The binder covers a mostly helical surface of the target, a globin domain-containing protein from the whipworm Trichuris. A patch of nonpolar and small side chains lies there between an exposed arginine and a strip of acidic residues. The binder is a 63-residue minibinder with three helices. Every structure and binding effect described here is computed, not measured.

Target sequence: MVSIGVLKDHLSKCTLSMENGGQLFKHIFTANPELRRFYDVEDIDPDDTAKSRNIQQAGGSLLNSITYLVNQYDNERSFKQEIKEQICDFRERGIKLEDARKIKTGIIQFIKSKIGAQWSVKEEKEWELFFKRYYDAMKQHGLE

Starting binder sequence: MKISDSIEEIFKFLRSMDFTDPDKLRKILKKLRKEAKKTGLGGDKEIKRLIRFLERILRNLEQ

Predicted structure:
Amino acid sequence: MVSIGVLKDHLSKCTLSMENGGQLFKHIFTANPELRRFYDVEDIDPDDTAKSRNIQQAGGSLLNSITYLVNQYDNERSFKQEIKEQICDFRERGIKLEDARKIKTGIIQFIKSKIGAQWSVKEEKEWELFFKRYYDAMKQHGLE
Amino acid sequence: MKISDSIEEIFKFLRSMDFTDPDKLRKILKKLRKEAKKTGLGGDKEIKRLIRFLERILRNLEQ
């Protein structure tokens, strides 16, 4: 059972903004540089992608989606609907489930970077549980 | 495909704001849709992604 209050507290330190969207994808691309091909920045160092307007917008979209899923975690209908919306975003870029699974590490590292001293193995396990449901739902609703 | 100067200004404005005021976001979304139609960029991938981003933020704020 995931501790939603913990996840909400973490996300309160990850304010939705273009700058944080860019920082989110900086972490994602640092963890898995091969993902840059889906965002048309394959030839740009991960550190330099964070100021691209398109990367900032993509990261804002992803951060908004994760935030909503946490806030609606116990609302099955709302959670499912947002998963379907995120699948649409991934499909539009040609991202398959195998590729999407590689995004988790960078997201967790981004959140850890905002939490600092409060971060522990316990908090990491809570995010791992969240992402297990996240990817299981994507598979269930048709992301190949 | 080239982004119009007006759409570039919308991106610049979005970089300087937080996403907590639905009224500001609705005004920006309306302006973006108008500019995309006027410039023929309604089919542009970056513009469609931006419109969808703003629409989803507004939906989430109003829930």

At the start, the binder's helix 1 and the following loop lie against target Leu16, Met18 and Arg53. Helix 3 crosses target Gly60 and Ser61, reaches Tyr68, and presents arginines to Glu82, Glu85, Asp89 and Glu92. Each candidate makes substitutions in the running best, initially the starting binder, and is compared with it.

## Candidate 1

Q: What does E8F/F53L/R56G do to the starting binder?

A: The modelled interface deteriorates sharply. Binder Glu8 loses its salt bridge to target Arg53, which phenylalanine only grazes. Glycine at 56 offers a backbone hydrogen bond to target Asn64 in place of salt bridges to Glu82 and Asp89. Binder Leu53 still covers target Gln57, Gly60 and Ser61 and adds Met18. Lost charge pairing is a plausible cause, though the substitutions cannot be separated.

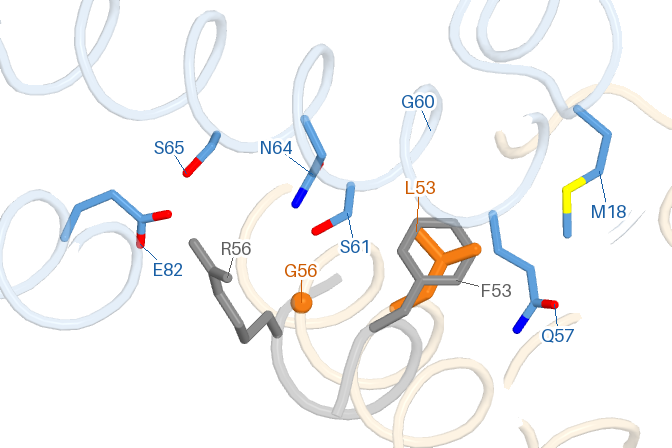
F53L and R56G near target Gly60, Ser61, Asn64 and Glu82, with old side chains gray, new ones orange and target residues blue. The close-ups each come from a single predicted structure, whose polar contacts are dashed; a bond that most other predictions lack is treated as absent in the text.

## Candidate 2

Q: How does F19Y/Q63D, in two binder loops, fare?

A: Predicted affinity rises, and this becomes the running best. Binder Tyr19 rests on target Leu16 and Ser17 but leaves Met18, which binder Phe53 now touches. Asp63 keeps the glutamine's hydrogen bond and packing with target Tyr68. Binder Arg59 gains a salt bridge to target Glu85, while Asn60 loses its hydrogen bond to target Asn64. These shifts do not clearly explain the gain.

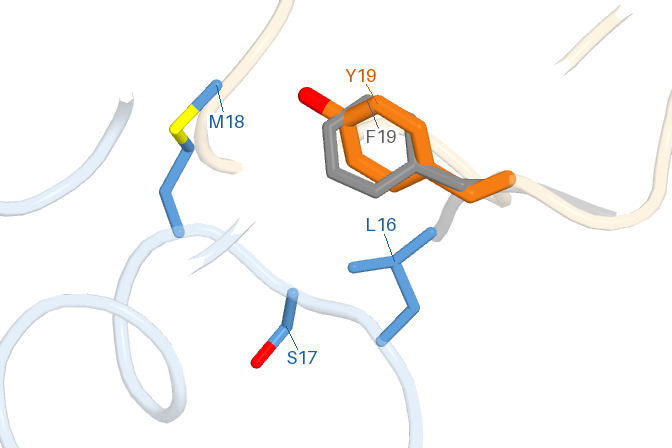
F19Y beside target Leu16, Ser17 and Met18.

## Candidate 3

Q: What follows from Y19H/F53I/R59S?

A: A large predicted loss, with no reliable pose from which to read new contacts. The substitutions remove the binder's tyrosine from target Leu16, its phenylalanine from the patch around Gly60, and its arginine from Glu85. Weakening several anchors together may leave too little to fix the binder in place.

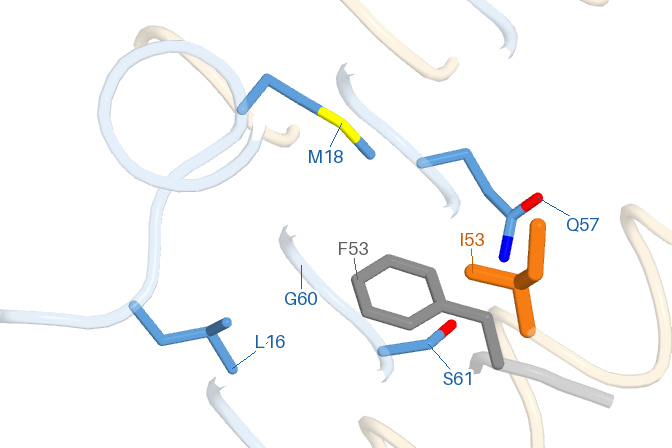
F53I laid onto the earlier design's pose, near target Met18, Gln57, Gly60 and Ser61.

## Candidate 4

Q: How does K45Y/R59M, on helix 3, compare?

A: It comes out far behind in the prediction, and the binder sits differently. Binder Lys45 only skims target Glu92, whereas Tyr45 lies against Asp89 and Glu92 and hydrogen bonds to Asp89. Met59, lacking arginine's charge, loses the salt bridge to target Glu85 and finds no lasting partner. New contacts need not mean a better interface when the whole pose changes.

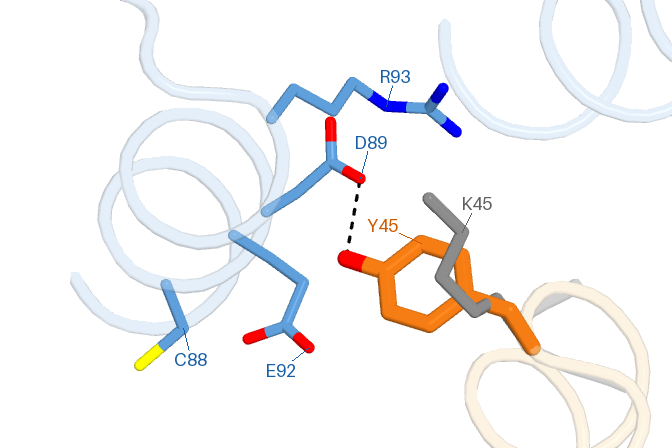
K45Y near target Asp89, Glu92 and Arg93, with the old binder laid onto the new pose.

## Candidate 5

Q: Where does R49W/R52A/F53Y leave predicted affinity?

A: It falls steeply, and the binder's placement is uncertain. In the running best, binder Arg49 pairs with target Glu92, and Arg52 with Glu85 and Asp89. Neither tryptophan nor alanine can form those salt bridges. Tyrosine at 53 also adds a hydroxyl to a closely packed ring, where it may lack room or a partner.

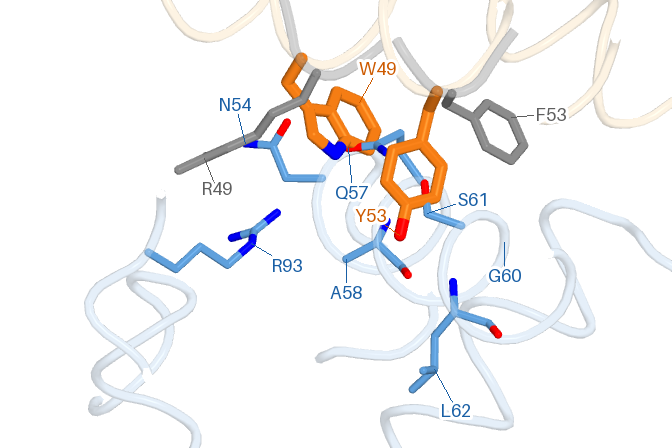
F53Y and R49W laid onto the earlier design's pose, near target Gln57, Gly60, Ser61 and Arg93.

## Candidate 6

Q: What is the effect of R15W/E46Q/F53S?

A: The modelled interface deteriorates greatly. Binder Trp15 lies against target Met18, Glu19 and Gln56, but lacks the arginine's hydrogen bonds to Gln56 and the Lys51 backbone. Binder Gln46 hydrogen bonds to target Asn54 while giving up the salt bridge to Arg53. Serine at 53 hardly reaches the target, probably leaving the space under the former ring unfilled.

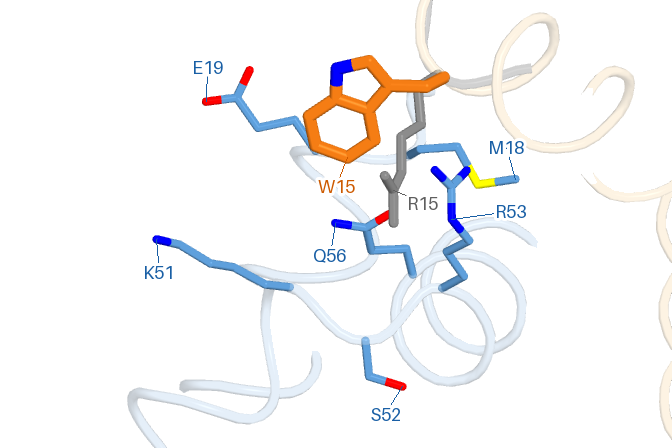
R15W among target Met18, Glu19, Lys51 and Gln56.

## Candidate 7

Q: How does the pair R49Y/I57Q perform?

A: The predicted loss is large, and no dependable pose emerges. Tyrosine removes binder Arg49's charge from beside target Glu92. Glutamine puts a polar amide where binder Ile57 meets target Leu16 and Asn64, which may suit the leucine poorly. Either change could be responsible.

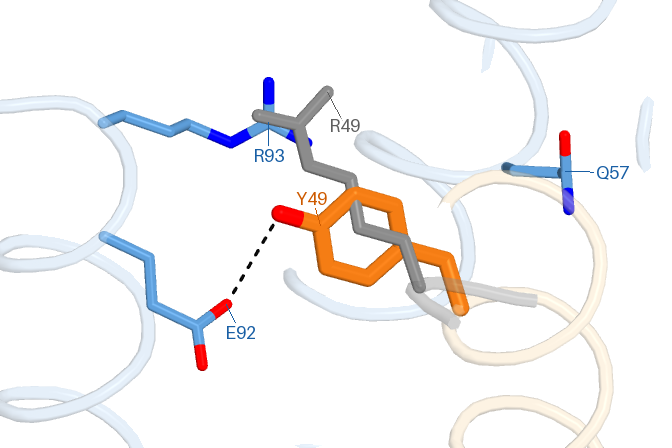
R49Y near target Gln57, Glu92 and Arg93.

## Candidate 8

Q: What happens with the aliphatic substitutions E8L/F11I/F53L?

A: Predicted affinity falls a long way. Binder Leu8 cannot form the glutamate's salt bridge with target Arg53. Ile11 still touches that arginine but loses target Met18. Binder Leu53 retains target Gln57 and Ser61 while losing Met18 and Gly60. These side chains seem to cover the surface less well than flat rings, despite some new packing nearby.

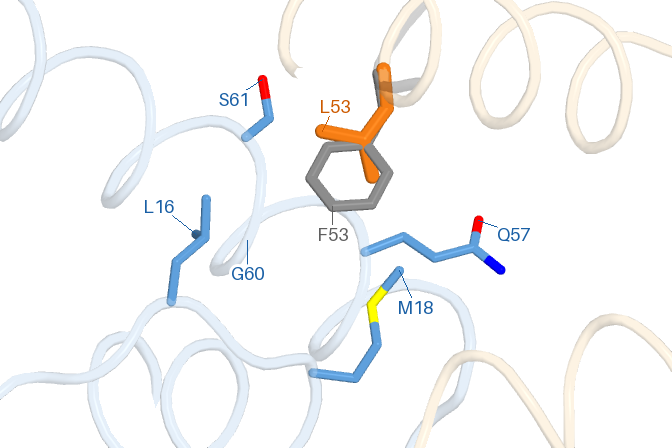
F53L near target Met18, Gln57, Gly60 and Ser61.

## Candidate 9

Q: What does Y19F/K31R/L32I change?

A: The prediction is essentially level, so the running best stays. Binder Phe19 touches target Leu16 and Ser17, as tyrosine does, and adds Met18. Positions 31 and 32, on helix 2, have no persistent target contact before or after. The tyrosine's hydroxyl therefore appears dispensable here.

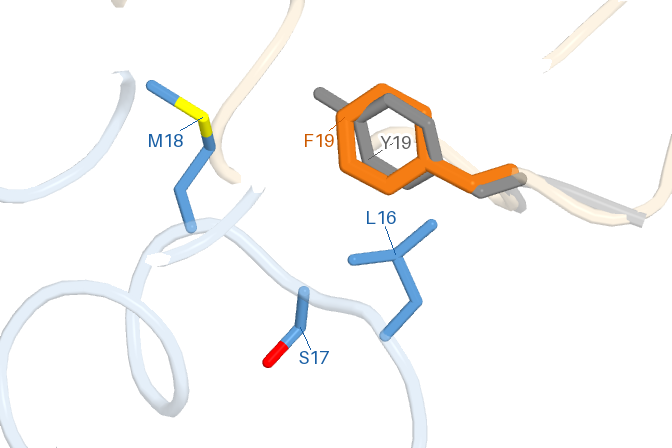
Y19F beside target Leu16, Ser17 and Met18.

## Candidate 10

Q: How does F11W/R52K/D63Q measure up?

A: Predicted affinity holds about steady, and the substitutions are not kept. Binder Trp11 preserves packing on target Met18 and Arg53 and extends to Gln57. Lys52 keeps the salt bridge to target Asp89 but lets go of Glu85, which binder Arg56 pairs with in place of Glu82. Gln63 meets target Tyr68 as aspartate does. Preserving ring and charge may explain the tolerance, though opposing effects could also cancel.

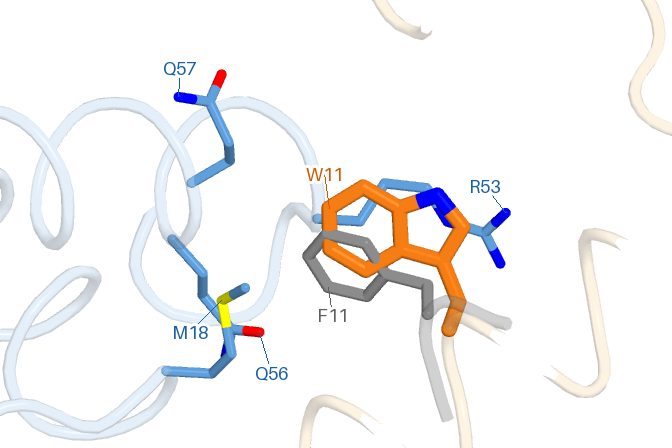
F11W near target Met18, Arg53, Gln56 and Gln57.

## Candidate 11

Q: What comes of L50N/I57V/N60H, along helix 3?

A: It comes out ahead in the prediction and becomes the running best. Binder Asn60 only rests against target Tyr68, while His60 keeps that packing and hydrogen bonds to Asn64 and Glu82. The smaller Val57 holds target Leu16 but releases Asn64, and position 50 only brushes target Gln57 with either residue. Binder Phe53 trades target Gln57 for Leu16. Histidine's ring, which can both pack and hydrogen bond, is a likely contributor, but it is not tested alone.

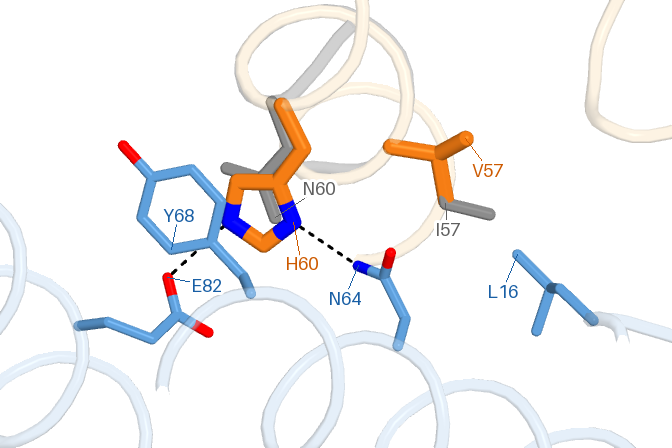
N60H and I57V near target Leu16, Asn64, Tyr68 and Glu82.

## Candidate 12

Q: How does the prediction respond to R15I/Y19F/R59M?

A: The modelled interface deteriorates. Binder Ile15 cannot make the arginine's hydrogen bonds to target Gln56 and the Lys51 backbone. Met59 exchanges the salt bridge to target Glu85 for packing on Tyr68, and binder Arg52 loses its pairing with target Asp89. Phe19 keeps target Leu16 and Met18 and adds Ser17, so the removed arginines are the likelier cause.

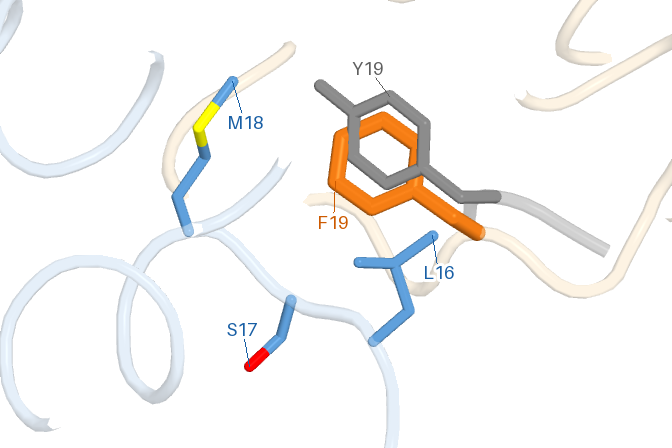
Y19F with target Leu16, Ser17 and Met18.

## Candidate 13

Q: What does F11T/R59H bring?

A: A large predicted loss. Binder Thr11 still touches target Arg53, but nearby binder Glu8 loses its salt bridge to it. The phenylalanine ring may help hold that arginine in position. His59, shorter than arginine and usually uncharged, loses target Glu85 and makes no stable contact.

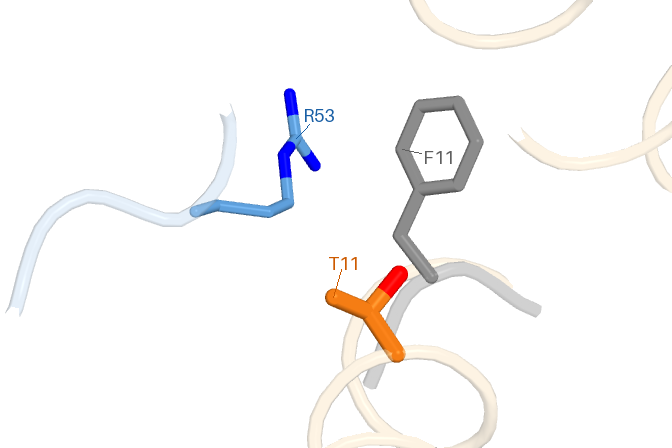
F11T beside target Arg53.

## Candidate 14

Q: How do the conservative substitutions L14V/K45R/R56K fare?

A: Predicted affinity falls. Binder positions 14 and 45 have little target contact before or after. Arg56 pairs with target Glu82 and Asp89 and hydrogen bonds to Ser65, whereas Lys56 pairs with Glu82 and Glu85 and drops Asp89 and Ser65. Binder Arg52 also loses target Glu85. Arginine's broad guanidinium group probably spans this cluster better than lysine's amine.

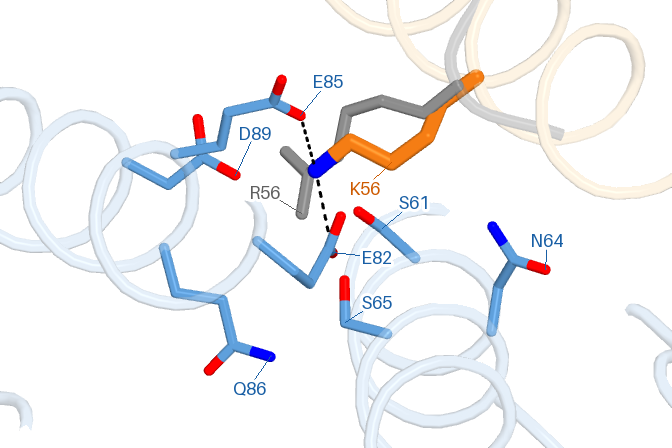
R56K among target Ser65, Glu82, Glu85 and Asp89.

## Candidate 15

Q: What is the result of R49K/R52K/F53L?

A: It finishes well behind in the prediction. Binder Lys49 loses the salt bridge to target Glu92 yet stays near the like-charged Arg93, and its backbone hydrogen bonds to target Gln57. Lys52 pairs with target Asp89 and Glu92 but leaves Glu85. Leu53 keeps target Ser61 and loses Leu16, Met18 and Gly60. Since R52K also appears in the level candidate 10, suspicion falls more on positions 49 and 53.

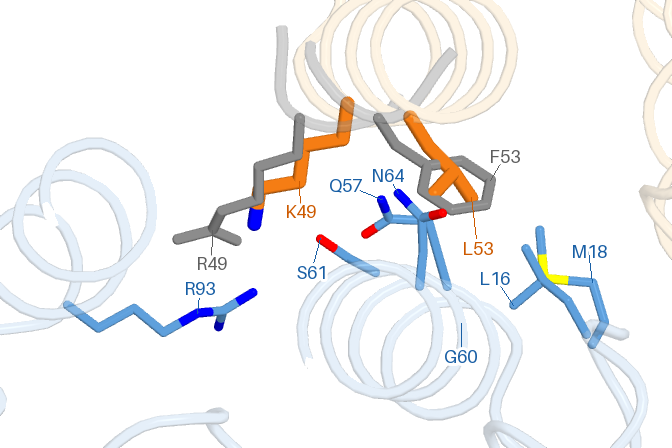
F53L and R49K near target Leu16, Met18, Gly60, Ser61 and Arg93.

## Candidate 16

Q: Where does Y19F/R49T/D63M stand?

A: Predicted affinity falls sharply. Binder Thr49 touches target Gln57 instead of pairing with Glu92 and lying along Arg93. Met63 loses the aspartate's hydrogen bond and packing with target Tyr68. Phe19 retains its packing and gains a backbone-to-backbone hydrogen bond with target Leu16, which seems too little to offset the polar contacts lost.

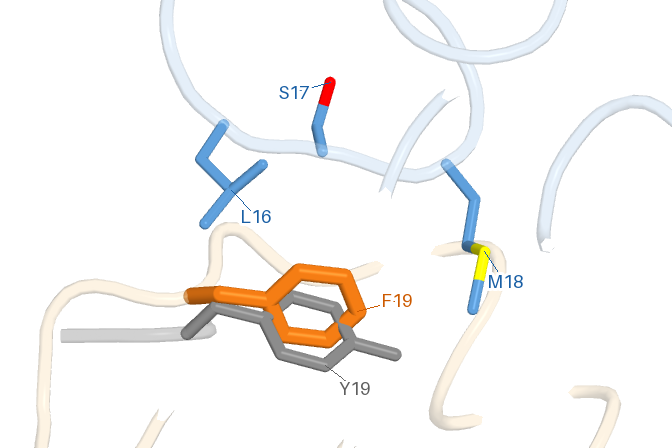
Y19F against target Leu16, Ser17 and Met18.

## Candidate 17

Q: What does D18I/T20N, in the loop after helix 1, do?

A: There is no appreciable predicted change, and the running best stands. Neither original side chain has a lasting target contact. Binder Ile18 now touches target Thr15, Asn20 stays free, and binder Tyr19 gains a backbone hydrogen bond to target Leu16. Meanwhile binder Arg59 loses target Glu85 and Phe53 loses Leu16, so the changes may balance.

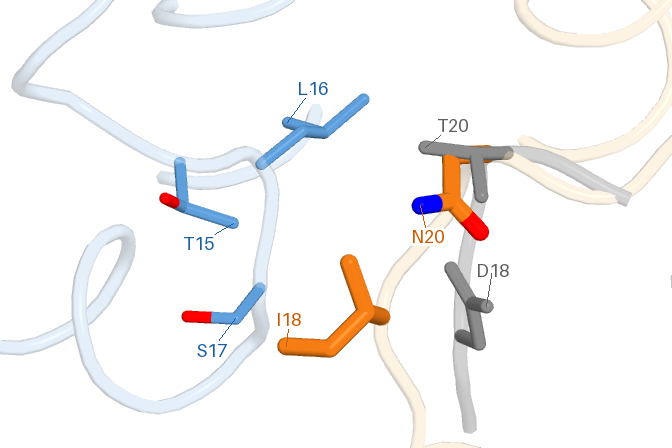
D18I and T20N near target Thr15, Leu16 and Ser17.

## Candidate 18

Q: How does R15W/F53H/R59K turn out?

A: The predicted loss is severe, and the pose is too uncertain to assign contacts. Tryptophan replaces the binder arginine that hydrogen bonds to target Lys51 and Gln56, and lysine shortens the reach toward Glu85. Histidine keeps a ring at 53, but a smaller, polar one that may suit target Leu16 and Met18 poorly.

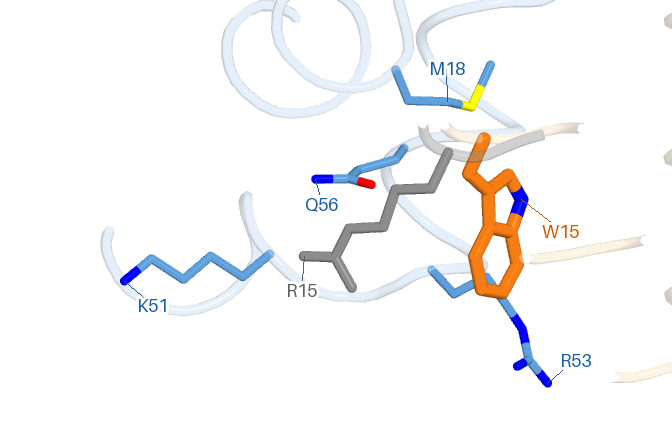
R15W laid onto the earlier design's pose, near target Met18, Lys51, Arg53 and Gln56.

## Candidate 19

Q: What effect does Y19E/H60N/D63E have?

A: The modelled interface deteriorates markedly, and the pose shifts. Binder Glu19 abandons target Leu16 and Met18, nonpolar partners ill suited to a charge. Asn60 loses the histidine's hydrogen bonds to target Asn64 and Glu82 and scarcely meets Tyr68. Glu63 keeps the hydrogen bond to that tyrosine without the packing. Earlier running bests accommodate Asn60, so the missing ring at 19 may drive the shift.

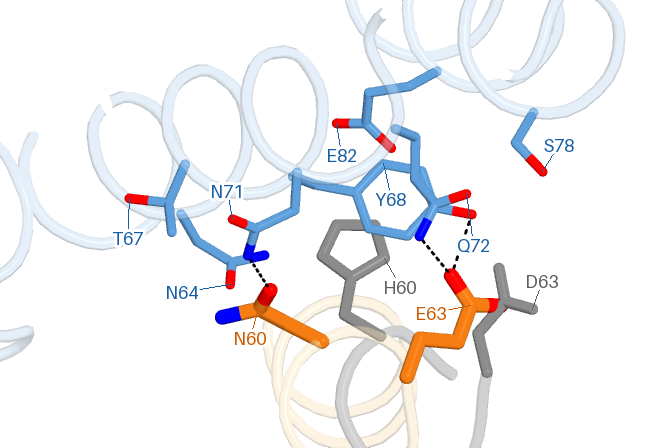
H60N and D63E near target Asn64, Tyr68 and Glu82.

## The overall best

Candidate 11 is the best design, carrying F19Y/L50N/I57V/N60H/Q63D relative to the start. It comes out ahead of the starting binder in the prediction, and its interface is modelled with confidence.

Final binder sequence: MKISDSIEEIFKFLRSMDYTDPDKLRKILKKLRKEAKKTGLGGDKEIKRNIRFLERVLRHLED

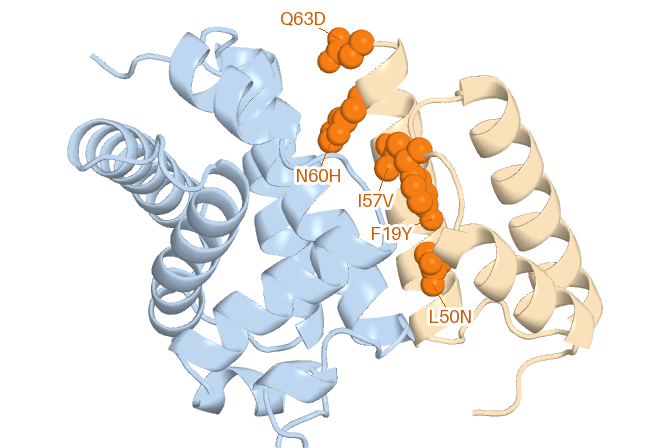
The whole final complex, with the target pale blue, the binder pale orange and side chains that differ from the start as orange spheres.

## What this target wants

Because substitutions arrive in groups, these preferences are inferred from patterns. The predictions favor phenylalanine at binder position 53, over target Leu16, Met18, Gly60 and Ser61. Every candidate replacing it shows a large predicted loss. They also favor phenylalanine or tyrosine at 19, phenylalanine or tryptophan at 11, and valine or isoleucine at 57 against target Leu16.

Along the target's acidic strip, the predictions favor binder arginines at 49, 52, 56 and 59, with lysine apparently tolerated at 52. Around target Arg53, they favor binder glutamates at 8 and 46, plus Arg15 to hydrogen bond with target Gln56 and the Lys51 backbone. Near target Tyr68, they favor histidine at 60, which also reaches Asn64 and Glu82, and aspartate or glutamine at 63.

Binder positions 18, 20, 31 and 32 appear to allow some variation. The changes to avoid, according to the predictions, are shrinking the aromatic anchors or making them strongly polar, trading salt bridges for hydrophobic bulk, and assuming that lysine can always stand in for arginine.